Mutations in a nanobody designed against a diatom fibronectin type-III domain

The starting design was a 124-residue nanobody modelled against a fibronectin type-III domain-containing protein from Phaeodactylum tricornutum, with all three complementarity-determining regions (CDRs) in contact. All structures and binding effects were computed rather than measured.

Target: MSVPKAPTLNFIEASETTIVVEFDPSSDAGVSYILQWKDHSQPWSAASTKTIRASSGKTKAEAEPLEPGTTYCVRLMVRDASGQDGEPSPQLVLDTEQVGCTPKADKACCILL

Starting nanobody: QVQLVESGGGLVQAGDSLRVSCAGSGFTFSRYALGWFRQAPGKEREFVASIVTRHFINYADSVRGRFTISRDNAESMMYLQMNSLKPEDTAVYYCAATPFFLPELTRVSDFDYWGQGTQVTVSS

Structure prediction before any mutation:
Amino acid sequence: MSVPKAPTLNFIEASETTIVVEFDPSSDAGVSYILQWKDHSQPWSAASTKTIRASSGKTKAEAEPLEPGTTYCVRLMVRDASGQDGEPSPQLVLDTEQVGCTPKADKACCILL
Amino acid sequence: QVQLVESGGGLVQAGDSLRVSCAGSGFTFSRYALGWFRQAPGKEREFVASIVTRHFINYADSVRGRFTISRDNAESMMYLQMNSLKPEDTAVYYCAATPFFLPELTRVSDFDYWGQGTQVTVSS
């Protein structure tokens, strides 16, 4: 039996030090969800990981701690009950916020290149 | 509801520069990856440029080195600076948006929301 396909991640929000994504968990029993993230310039072998406890329905996952003003690649992997890893989800590429930005009061420091 | 409105098109001479703009409203601009497409009469809509993150920016070969895409999330604006314009660049330019931050967004099918377009005409 093949490992279930990893759910697609959706971007929810970012702060200076966090990125939040969301997915719909599969109905398969005994699977684990592994959030993986890395600096865009690093190989996936250097990625950070976090096991995500699925909820009944849409599940949020948070990559943290991150560096401000930095581009990260983020993906999800499914591990079946036997510990075998499936093909990861399509990666997202996401920026954290820059240091010192306030949402409305300081527009200049929130400008992307 | 997502709204995208292009502006800044016009008639220019070959070799000129022009900047077109895209204003977003009705959504959180920073939660969307953005792109520019163009459509000349009798042709299919073609990719011009996309900006996903500061390090994931894509250009069609025909515009690389001449066009620069940028965005200003605080003002909910995206821009396309077009330098060294050629008659071949004559088209309606469309801005597009998607909530899916994939590394390479270059196809019409990659984008979910579209503006109505702005005409750019480059005379020889």
């Amino acid at each position: 039996m093949s490992v279930p396909k990893a759910p697609t991640l959706n971007f929810i929000e970012a702060s200076e030090t966090t990125i939040v994504v969301e997915f719909d968990p599969s109905s398969d029993a005994g699977v684990s969800y592994i959030l993986q993230w890395k600096d865009h310039s690093q190989p996936w072998s250097a990625a950070s990981t976090k096991t995500i406890r699925a909820s009944s329905g849409k599940t949020k996952a948070e990559a943290e701690p991150l560096e401000p003003g930095t581009t990260y690649c983020v993906r999800l992997m499914v591990r079946d009950a036997s510990g075998q890893d499936g093909e990861p989800s399509p990666q997202l590429v996401l920026d954290t916020e820059q240091v010192g930005c306030t949402p409305k009061a300081d527009k200049a420091c929130c400008i992307l290149l | 509801q997502v709204q995208l409105v292009e502006s800044g098109g016009g008639l220019v001479q070959a070799g000129d520069s022009l900047r077109v703009s895209c204003a977003g409203s009705g959504f959180t601009f920073s939660r969307y990856a953005l792109g520019w497409f163009r459509q000349a009469p009798g042709k299919e809509r073609e990719f011009v440029a996309s900006i996903v993150t500061r390090h994931f920016i894509n250009y069609a070969d025909s515009v690389r080195g001449r066009f620069t895409i940028s965005r200003d999330n605080a003002e909910s604006m995206m821009y396309l600076q077009m330098n060294s314009l050629k008659p071949e660049d004559t088209a309606v330019y469309y801005c597009a948006a998607t909530p899916f931050f994939l590394p390479e967004l270059t196809r019409v099918s990659d984008f979910d929301y579209w503006g109505q377009g702005t005409q750019v005409t480059v005379s020889s």

Numbering is sequential along each chain, not by an antibody scheme. CDR2 lay across target His40, Gly69, Thr71 and Val93 to Asp95, while CDR3 covered target Phe11, Gln91, Val93 and Leu94. In CDR1, Arg31 met target Phe11 and Ile12 and formed a salt bridge with target Glu13. The framework reached target Lys107. Each variant was made from, and compared with, the best design so far, called the incumbent. Residues belong to the binder unless marked as the target's.

The first variant was Arg31Gly + Phe56Tyr + Pro99Asp + Phe101Gly. Besides Arg31, it replaced Phe56, which rested on target His40, Thr71 and Val93, and Pro99, which had no lasting contact. Phe101 lay against target Phe11 and Leu94 and made a backbone-to-backbone hydrogen bond with target Val93. This sequence was predicted to bind far more loosely, and no reliable complex emerged. The glycines removed large contacting side chains, a plausible cause, though no mutation could be singled out.

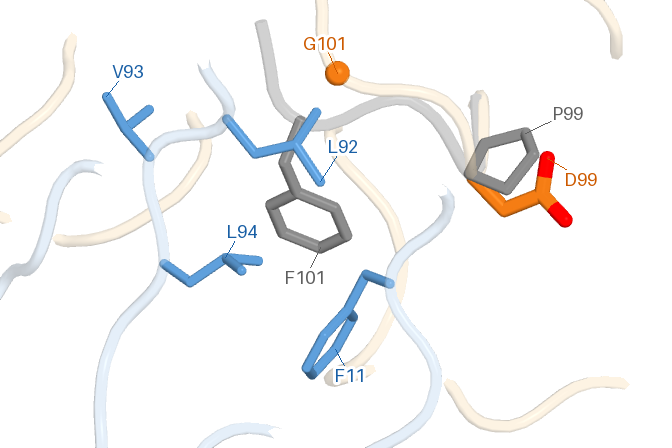
Phe101Gly and Pro99Asp laid onto the earlier pose near target Phe11 and Leu92 to Leu94, with old side chains gray, new ones orange and target residues blue. The close-ups each come from a single predicted structure, whose polar contacts are dashed; some don't hold up in repeat predictions, and the text doesn't count them.

Phe100Leu changed a CDR3 residue that only grazed target Asn10. The computed outcome was flat for binding, and the incumbent stayed. Leu100 made no steady contact, suggesting that the ring had contributed little.

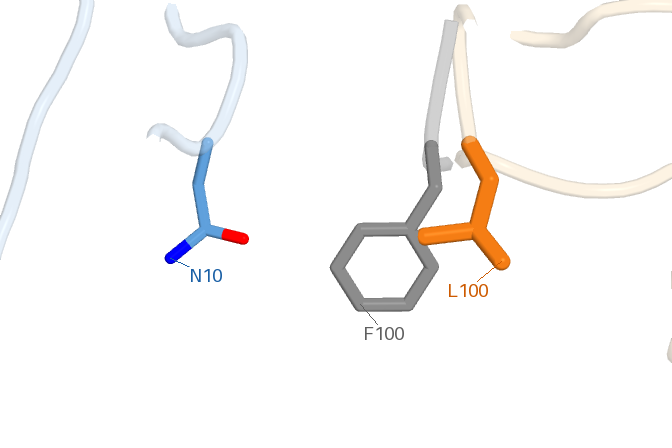
Phe100Leu beside target Asn10.

Thr53Ser removed a methyl group from a CDR2 residue lying against target Thr71, Val93, Leu94 and Asp95. The binder bearing it was predicted to engage the target more tightly and became the incumbent. Ser53 touched fewer residues, keeping target Leu94, but gained a hydrogen bond to the backbone of target Val93. Losing the branch probably let the hydroxyl reach the edge of that strand.

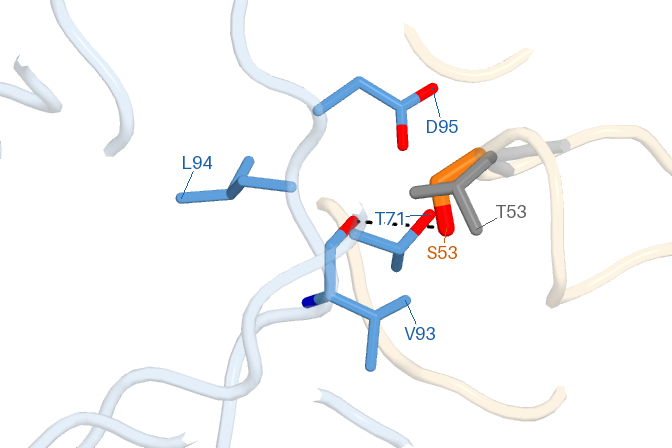
Thr53Ser with target Thr71 and Val93 to Asp95.

Phe101Arg put a charged side chain in place of the ring that met target Phe11 and Leu94. The variant was classed as lowering predicted affinity and was dropped. Arg101 kept the backbone bond to target Val93 and the contact with target Leu94, but lost target Phe11. Ser53 also lost its hydrogen bond, and a salt bridge from Glu75 to target Lys107 did not compensate. Arginine's aliphatic stem seemed only a partial substitute for a ring on this nonpolar patch.

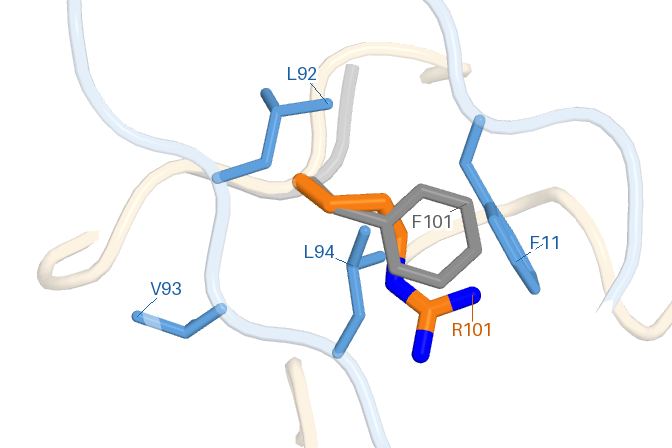
Phe101Arg with target Phe11 and Leu92 to Leu94.

Arg54Ser + His55Tyr + Phe56Val + Phe101Val altered both interface phenylalanines and two more CDR2 residues. Arg54 had lain against target Asp95 and bonded to it through its own backbone, and His55 had touched target His40 and Thr71. This binder was predicted to underperform the incumbent by a wide margin and could not be placed with confidence. Shrinking both rings to valine probably left too little nonpolar contact.

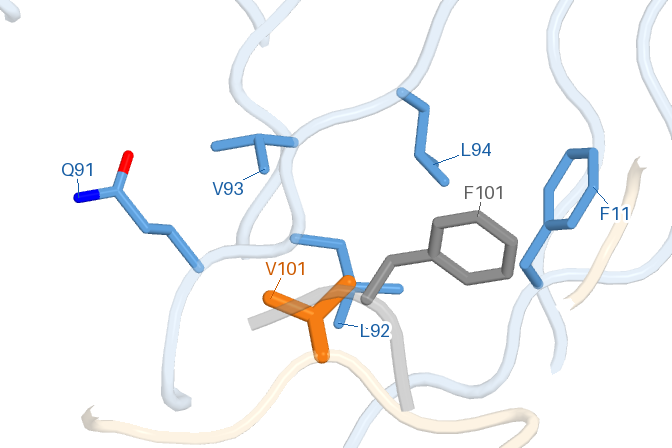
Phe101Val laid onto the earlier pose near target Phe11 and Gln91 to Leu94.

Ser53Ile + Phe56Ile + Phe101Leu + Leu102Asn replaced the bonding serine, both rings and a CDR3 leucine that skimmed target Pro90 to Val93. The sequence was predicted to bind far more loosely, with no dependable pose. Isoleucine cannot make the serine's side-chain hydrogen bond, and aliphatic groups may have fitted the ring sites poorly, but these effects were not separable.

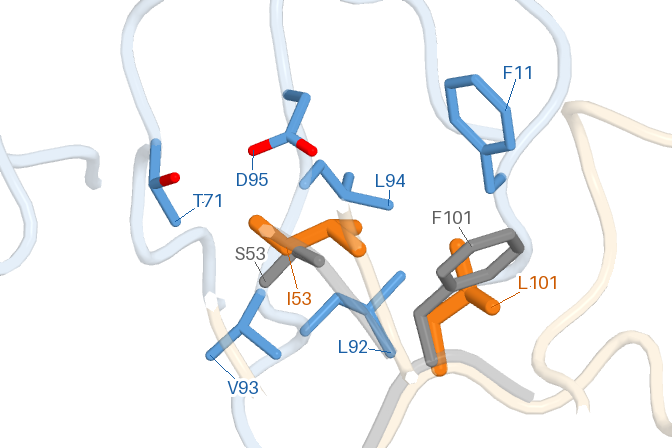
Phe101Leu and Ser53Ile laid onto the earlier pose near target Phe11, Thr71 and Leu92 to Asp95.

Arg31Phe + Phe56Tyr + Phe101Arg + Leu102Asp changed both rings, the lightly engaged Leu102, and Arg31, which in the incumbent touched target Ile12 and bonded to its backbone. The computed outcome was negative for binding. Phe31 lay against target Phe11 and Glu13 without that bond, Tyr56 added target Cys73, and Asp102 stayed peripheral. Arg101 reached target Phe11, Leu92 and Leu94, yet Ser53 again lost its hydrogen bond. Both Arg101 variants shared that loss, hinting that this CDR3 position influenced how CDR2 sat.

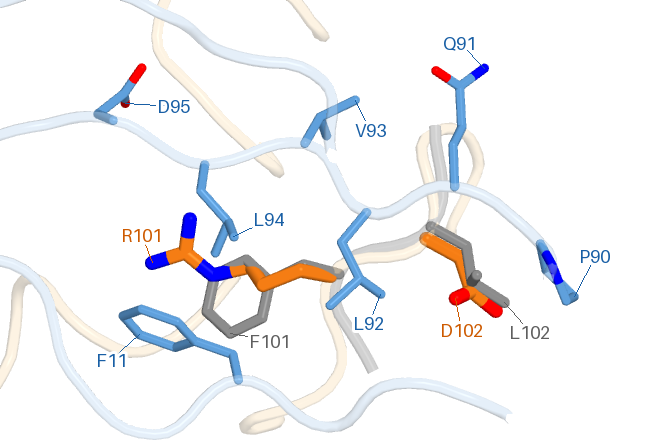
Phe101Arg and Leu102Asp with target Phe11 and Pro90 to Asp95.

Arg31Ile + His55Gln + Phe56Ile + Phe100Leu changed the arginine at target Ile12, both residues over target His40 and Thr71, and the ring near target Asn10. This binder was predicted to engage the target much less tightly, although it still adopted a defined pose. Gln55 kept the histidine's contacts and added a bond from its backbone to target Thr71. However, Ile56 retained only target Val93, Ile31 traded target Ile12 for Phe11, and Ser53 lost its bond. Since Phe100Leu alone had been neutral, these losses were the likelier cause.

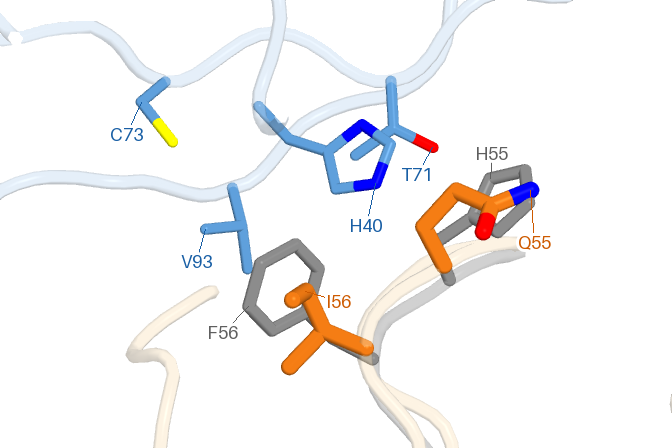
His55Gln and Phe56Ile with target His40, Thr71, Cys73 and Val93.

Ser53Ala + Asn58Arg + Phe101Val + Pro103Thr removed the serine hydroxyl, the ring at target Phe11 and a proline resting on target Gln91 and Val93. Asn58 had no regular contact. The variant was classed as sharply lowering predicted affinity, and its placement was uncertain. It probably weakened the hold of both CDR2 and CDR3 on the strand carrying target Val93.

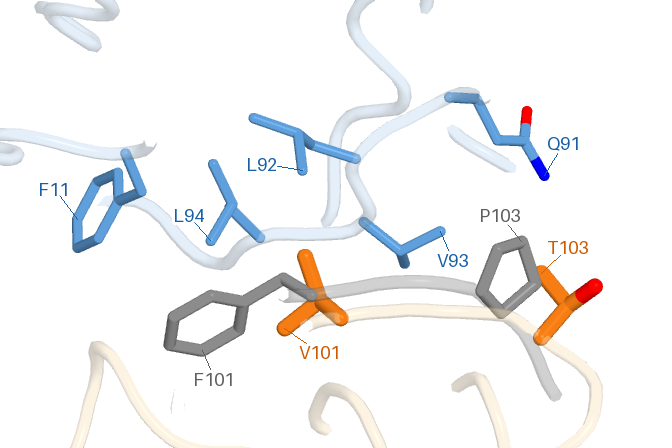
Phe101Val and Pro103Thr with target Phe11 and Gln91 to Leu94.

Pro103Gly changed only the proline on target Gln91 and Val93. This binder was predicted to fall far short of the incumbent and yielded no trustworthy complex. Glycine offers no side chain for contact and makes the backbone much more flexible, so the proline may have both covered the target and held CDR3 in shape.

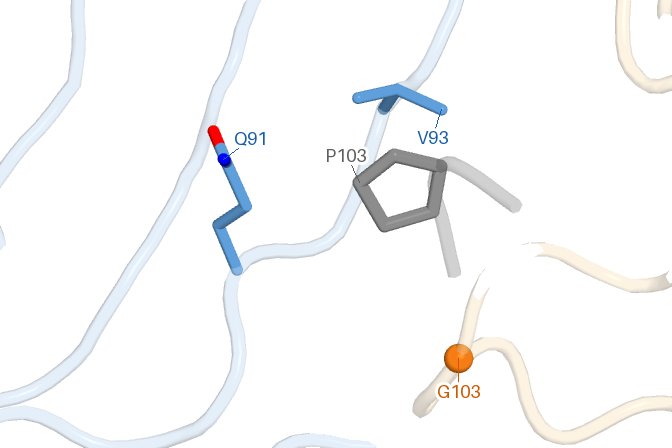
Pro103Gly laid onto the earlier pose near target Gln91 and Val93.

Phe56Tyr + Asn58Tyr + Phe100Ser + Pro103Asp changed the same proline, the ring over target His40, Thr71 and Val93, and two residues with little or no contact. The sequence was predicted to bind more loosely. Tyr56 again added target Cys73, while Tyr58 and Ser100 had no steady partners. Asp103 kept the proline's contacts and hydrogen-bonded to target Gln91, so proline was not essential for a pose. The contacts did not explain the decline, though lost rigidity or the cost of burying polar groups might.

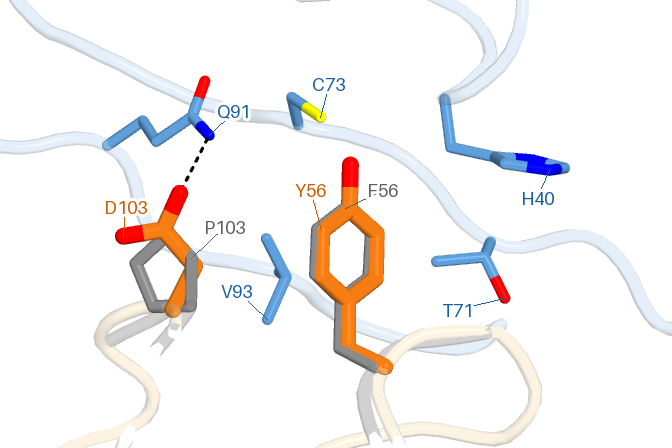
Phe56Tyr and Pro103Asp with target His40, Thr71, Cys73, Gln91 and Val93.

Val52His + Ser53Gly + Phe101Leu + Leu102Ile altered four residues along target Val93, including Val52, which lay directly against it. The computed outcome was strongly negative for binding, without a credible pose. The serine hydroxyl and the ring at 101 were both gone, and a bulkier, polar histidine may have suited the target valine poorly.

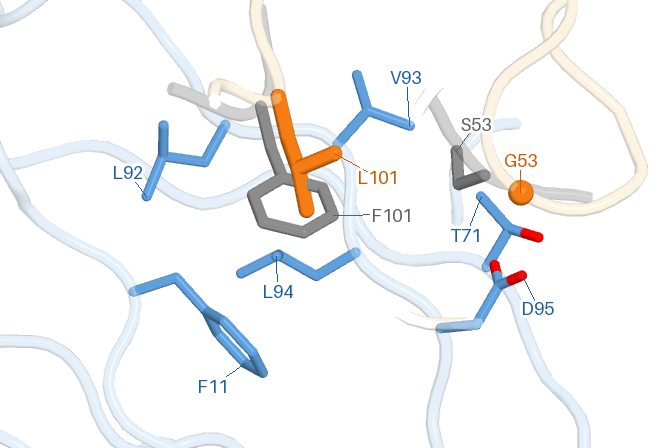
Phe101Leu and Ser53Gly with target Phe11, Thr71 and Leu92 to Asp95.

Ser53Ala + Phe56Tyr + Phe101Val + Arg107Ser changed the serine bonded to target Val93, both interface rings and a CDR3 arginine with no stable contact. This binder was predicted to engage the target far less tightly and had no reliable placement. Tyr56 had been compatible with a pose in other variants, which pointed toward Ser53Ala and Phe101Val without isolating either.

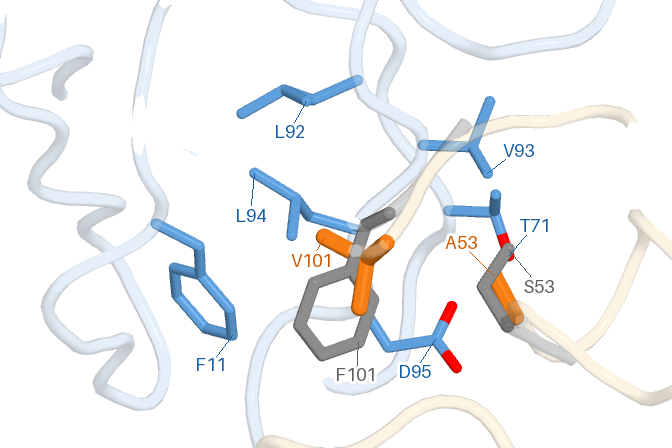
Phe101Val and Ser53Ala with target Phe11, Thr71 and Leu92 to Asp95.

Leu102Ala shortened the side chain that skimmed target Pro90 to Val93. The variant was classed as preserving predicted affinity and did not displace the incumbent. Ala102 still brushed target Gln91 and Val93, and Phe101 gained target Leu92. Although flanked by sensitive positions, the leucine side chain appeared dispensable.

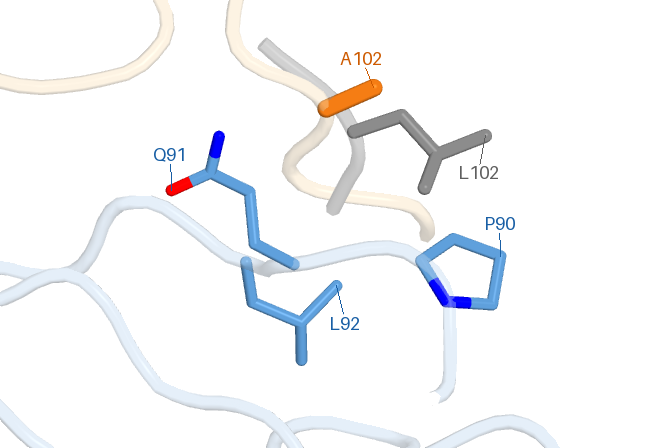
Leu102Ala with target Pro90 to Leu92.

Ser30Arg + Val52Ile + His55Glu + Phe100Arg changed residues that had grazed target Phe11 and Asn10 (30 and 100), lain against target Val93 (52), and touched target His40 and Thr71 (55). This binder was predicted to outbind the incumbent and replaced it. Ile52 stayed on target Val93, Arg30 brushed target Phe11 and Glu97, and Arg100 made no lasting contact. Glu55 kept the histidine's contacts and bonded through its backbone to target Thr71. Fuller nonpolar contact from isoleucine and a favorable charge near target Glu97 may have helped, but no mutation was isolated. The bond to target Thr71 was no guarantee, having also appeared in the poor Gln55 variant.

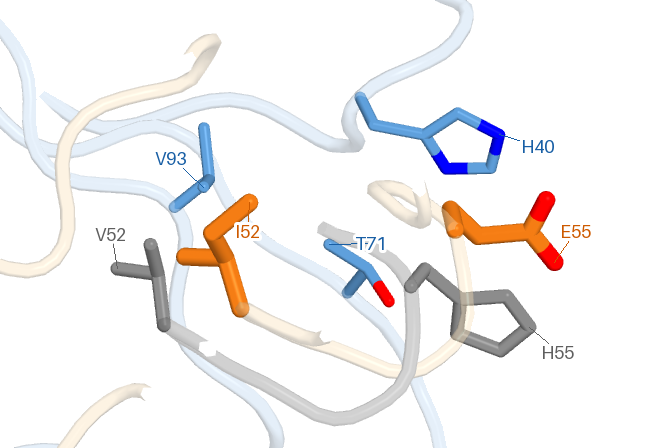
His55Glu and Val52Ile with target His40, Thr71 and Val93.

Phe101Gly removed the ring that now lay against target Phe11, Leu92 and Leu94. The sequence was predicted to bind far more loosely, with no convincing complex, showing that this mutation alone could disrupt the modelled interface. Glycine could in principle keep the backbone bond to target Val93, but the ring probably supplied the nonpolar contact that held it in place.

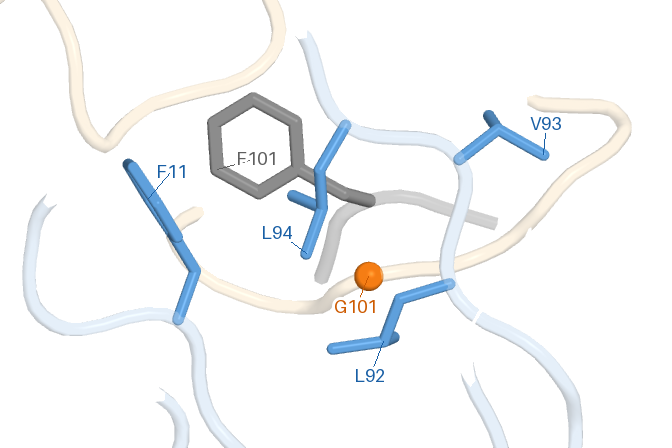
Phe101Gly laid onto the earlier pose near target Phe11 and Leu92 to Leu94.

Arg30Tyr + Ser53Glu + Arg54Lys + Phe101Leu replaced the peripheral Arg30, the bonding serine, the same ring and Arg54. That arginine now touched target Gly69 and Gln98 and hydrogen-bonded to the backbone of the former, while its own backbone bonded to target Asp95. The computed outcome was strongly negative for binding, and no pose was well supported. Glutamate was probably too large for the serine's site and unfavorable near target Asp95, although the other mutations could have contributed.

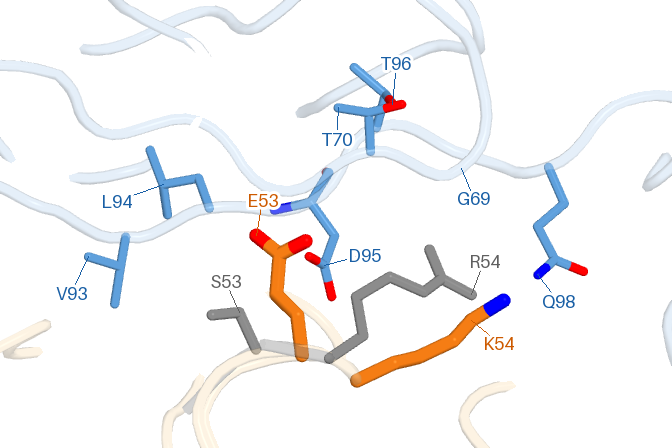
Arg54Lys and Ser53Glu laid onto the earlier pose near target Gly69, Thr70, Val93 to Thr96 and Gln98.

The best design overall carried Ser30Arg + Val52Ile + Thr53Ser + His55Glu + Phe100Arg. It was predicted to bind far better than the starting design, with a confidently modelled interface.

Final nanobody: QVQLVESGGGLVQAGDSLRVSCAGSGFTFRRYALGWFRQAPGKEREFVASIISREFINYADSVRGRFTISRDNAESMMYLQMNSLKPEDTAVYYCAATPRFLPELTRVSDFDYWGQGTQVTVSS

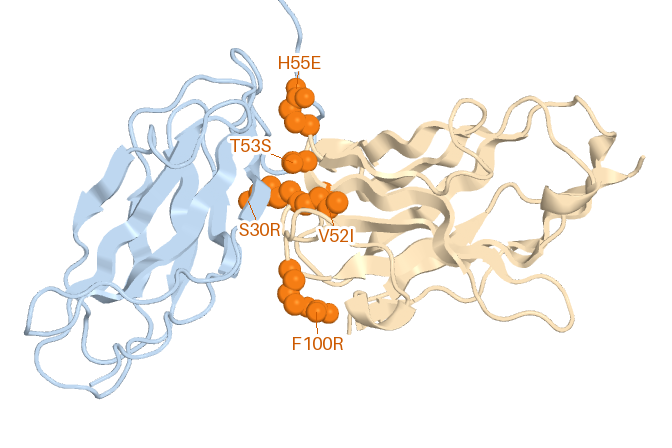
The final complex, with the target pale blue, the binder pale orange and side chains that differ from the start as orange spheres.

The predictions favored a binder that held the target strand from Leu92 to Asp95 with both CDR2 and CDR3, combining nonpolar contact with backbone hydrogen bonds. The clearest preferences, each supported by a single mutation, were phenylalanine at 101 against target Phe11, Leu92 and Leu94, a small hydroxyl-bearing serine at 53 for the backbone of target Val93, and proline at 103 over target Gln91 and Val93.

Evidence from combined mutations also favored an aliphatic residue at 52, phenylalanine at 56 over target His40, Thr71 and Val93, and arginines at 31 and 54 for the backbones of target Ile12 and Gly69. Glutamate was compatible at 55, and positions 100 and 102 tolerated change. The predictions argued against glycine at 101 or 103, arginine at 101, and combinations that shrank the interface rings or removed the hydroxyl at 53.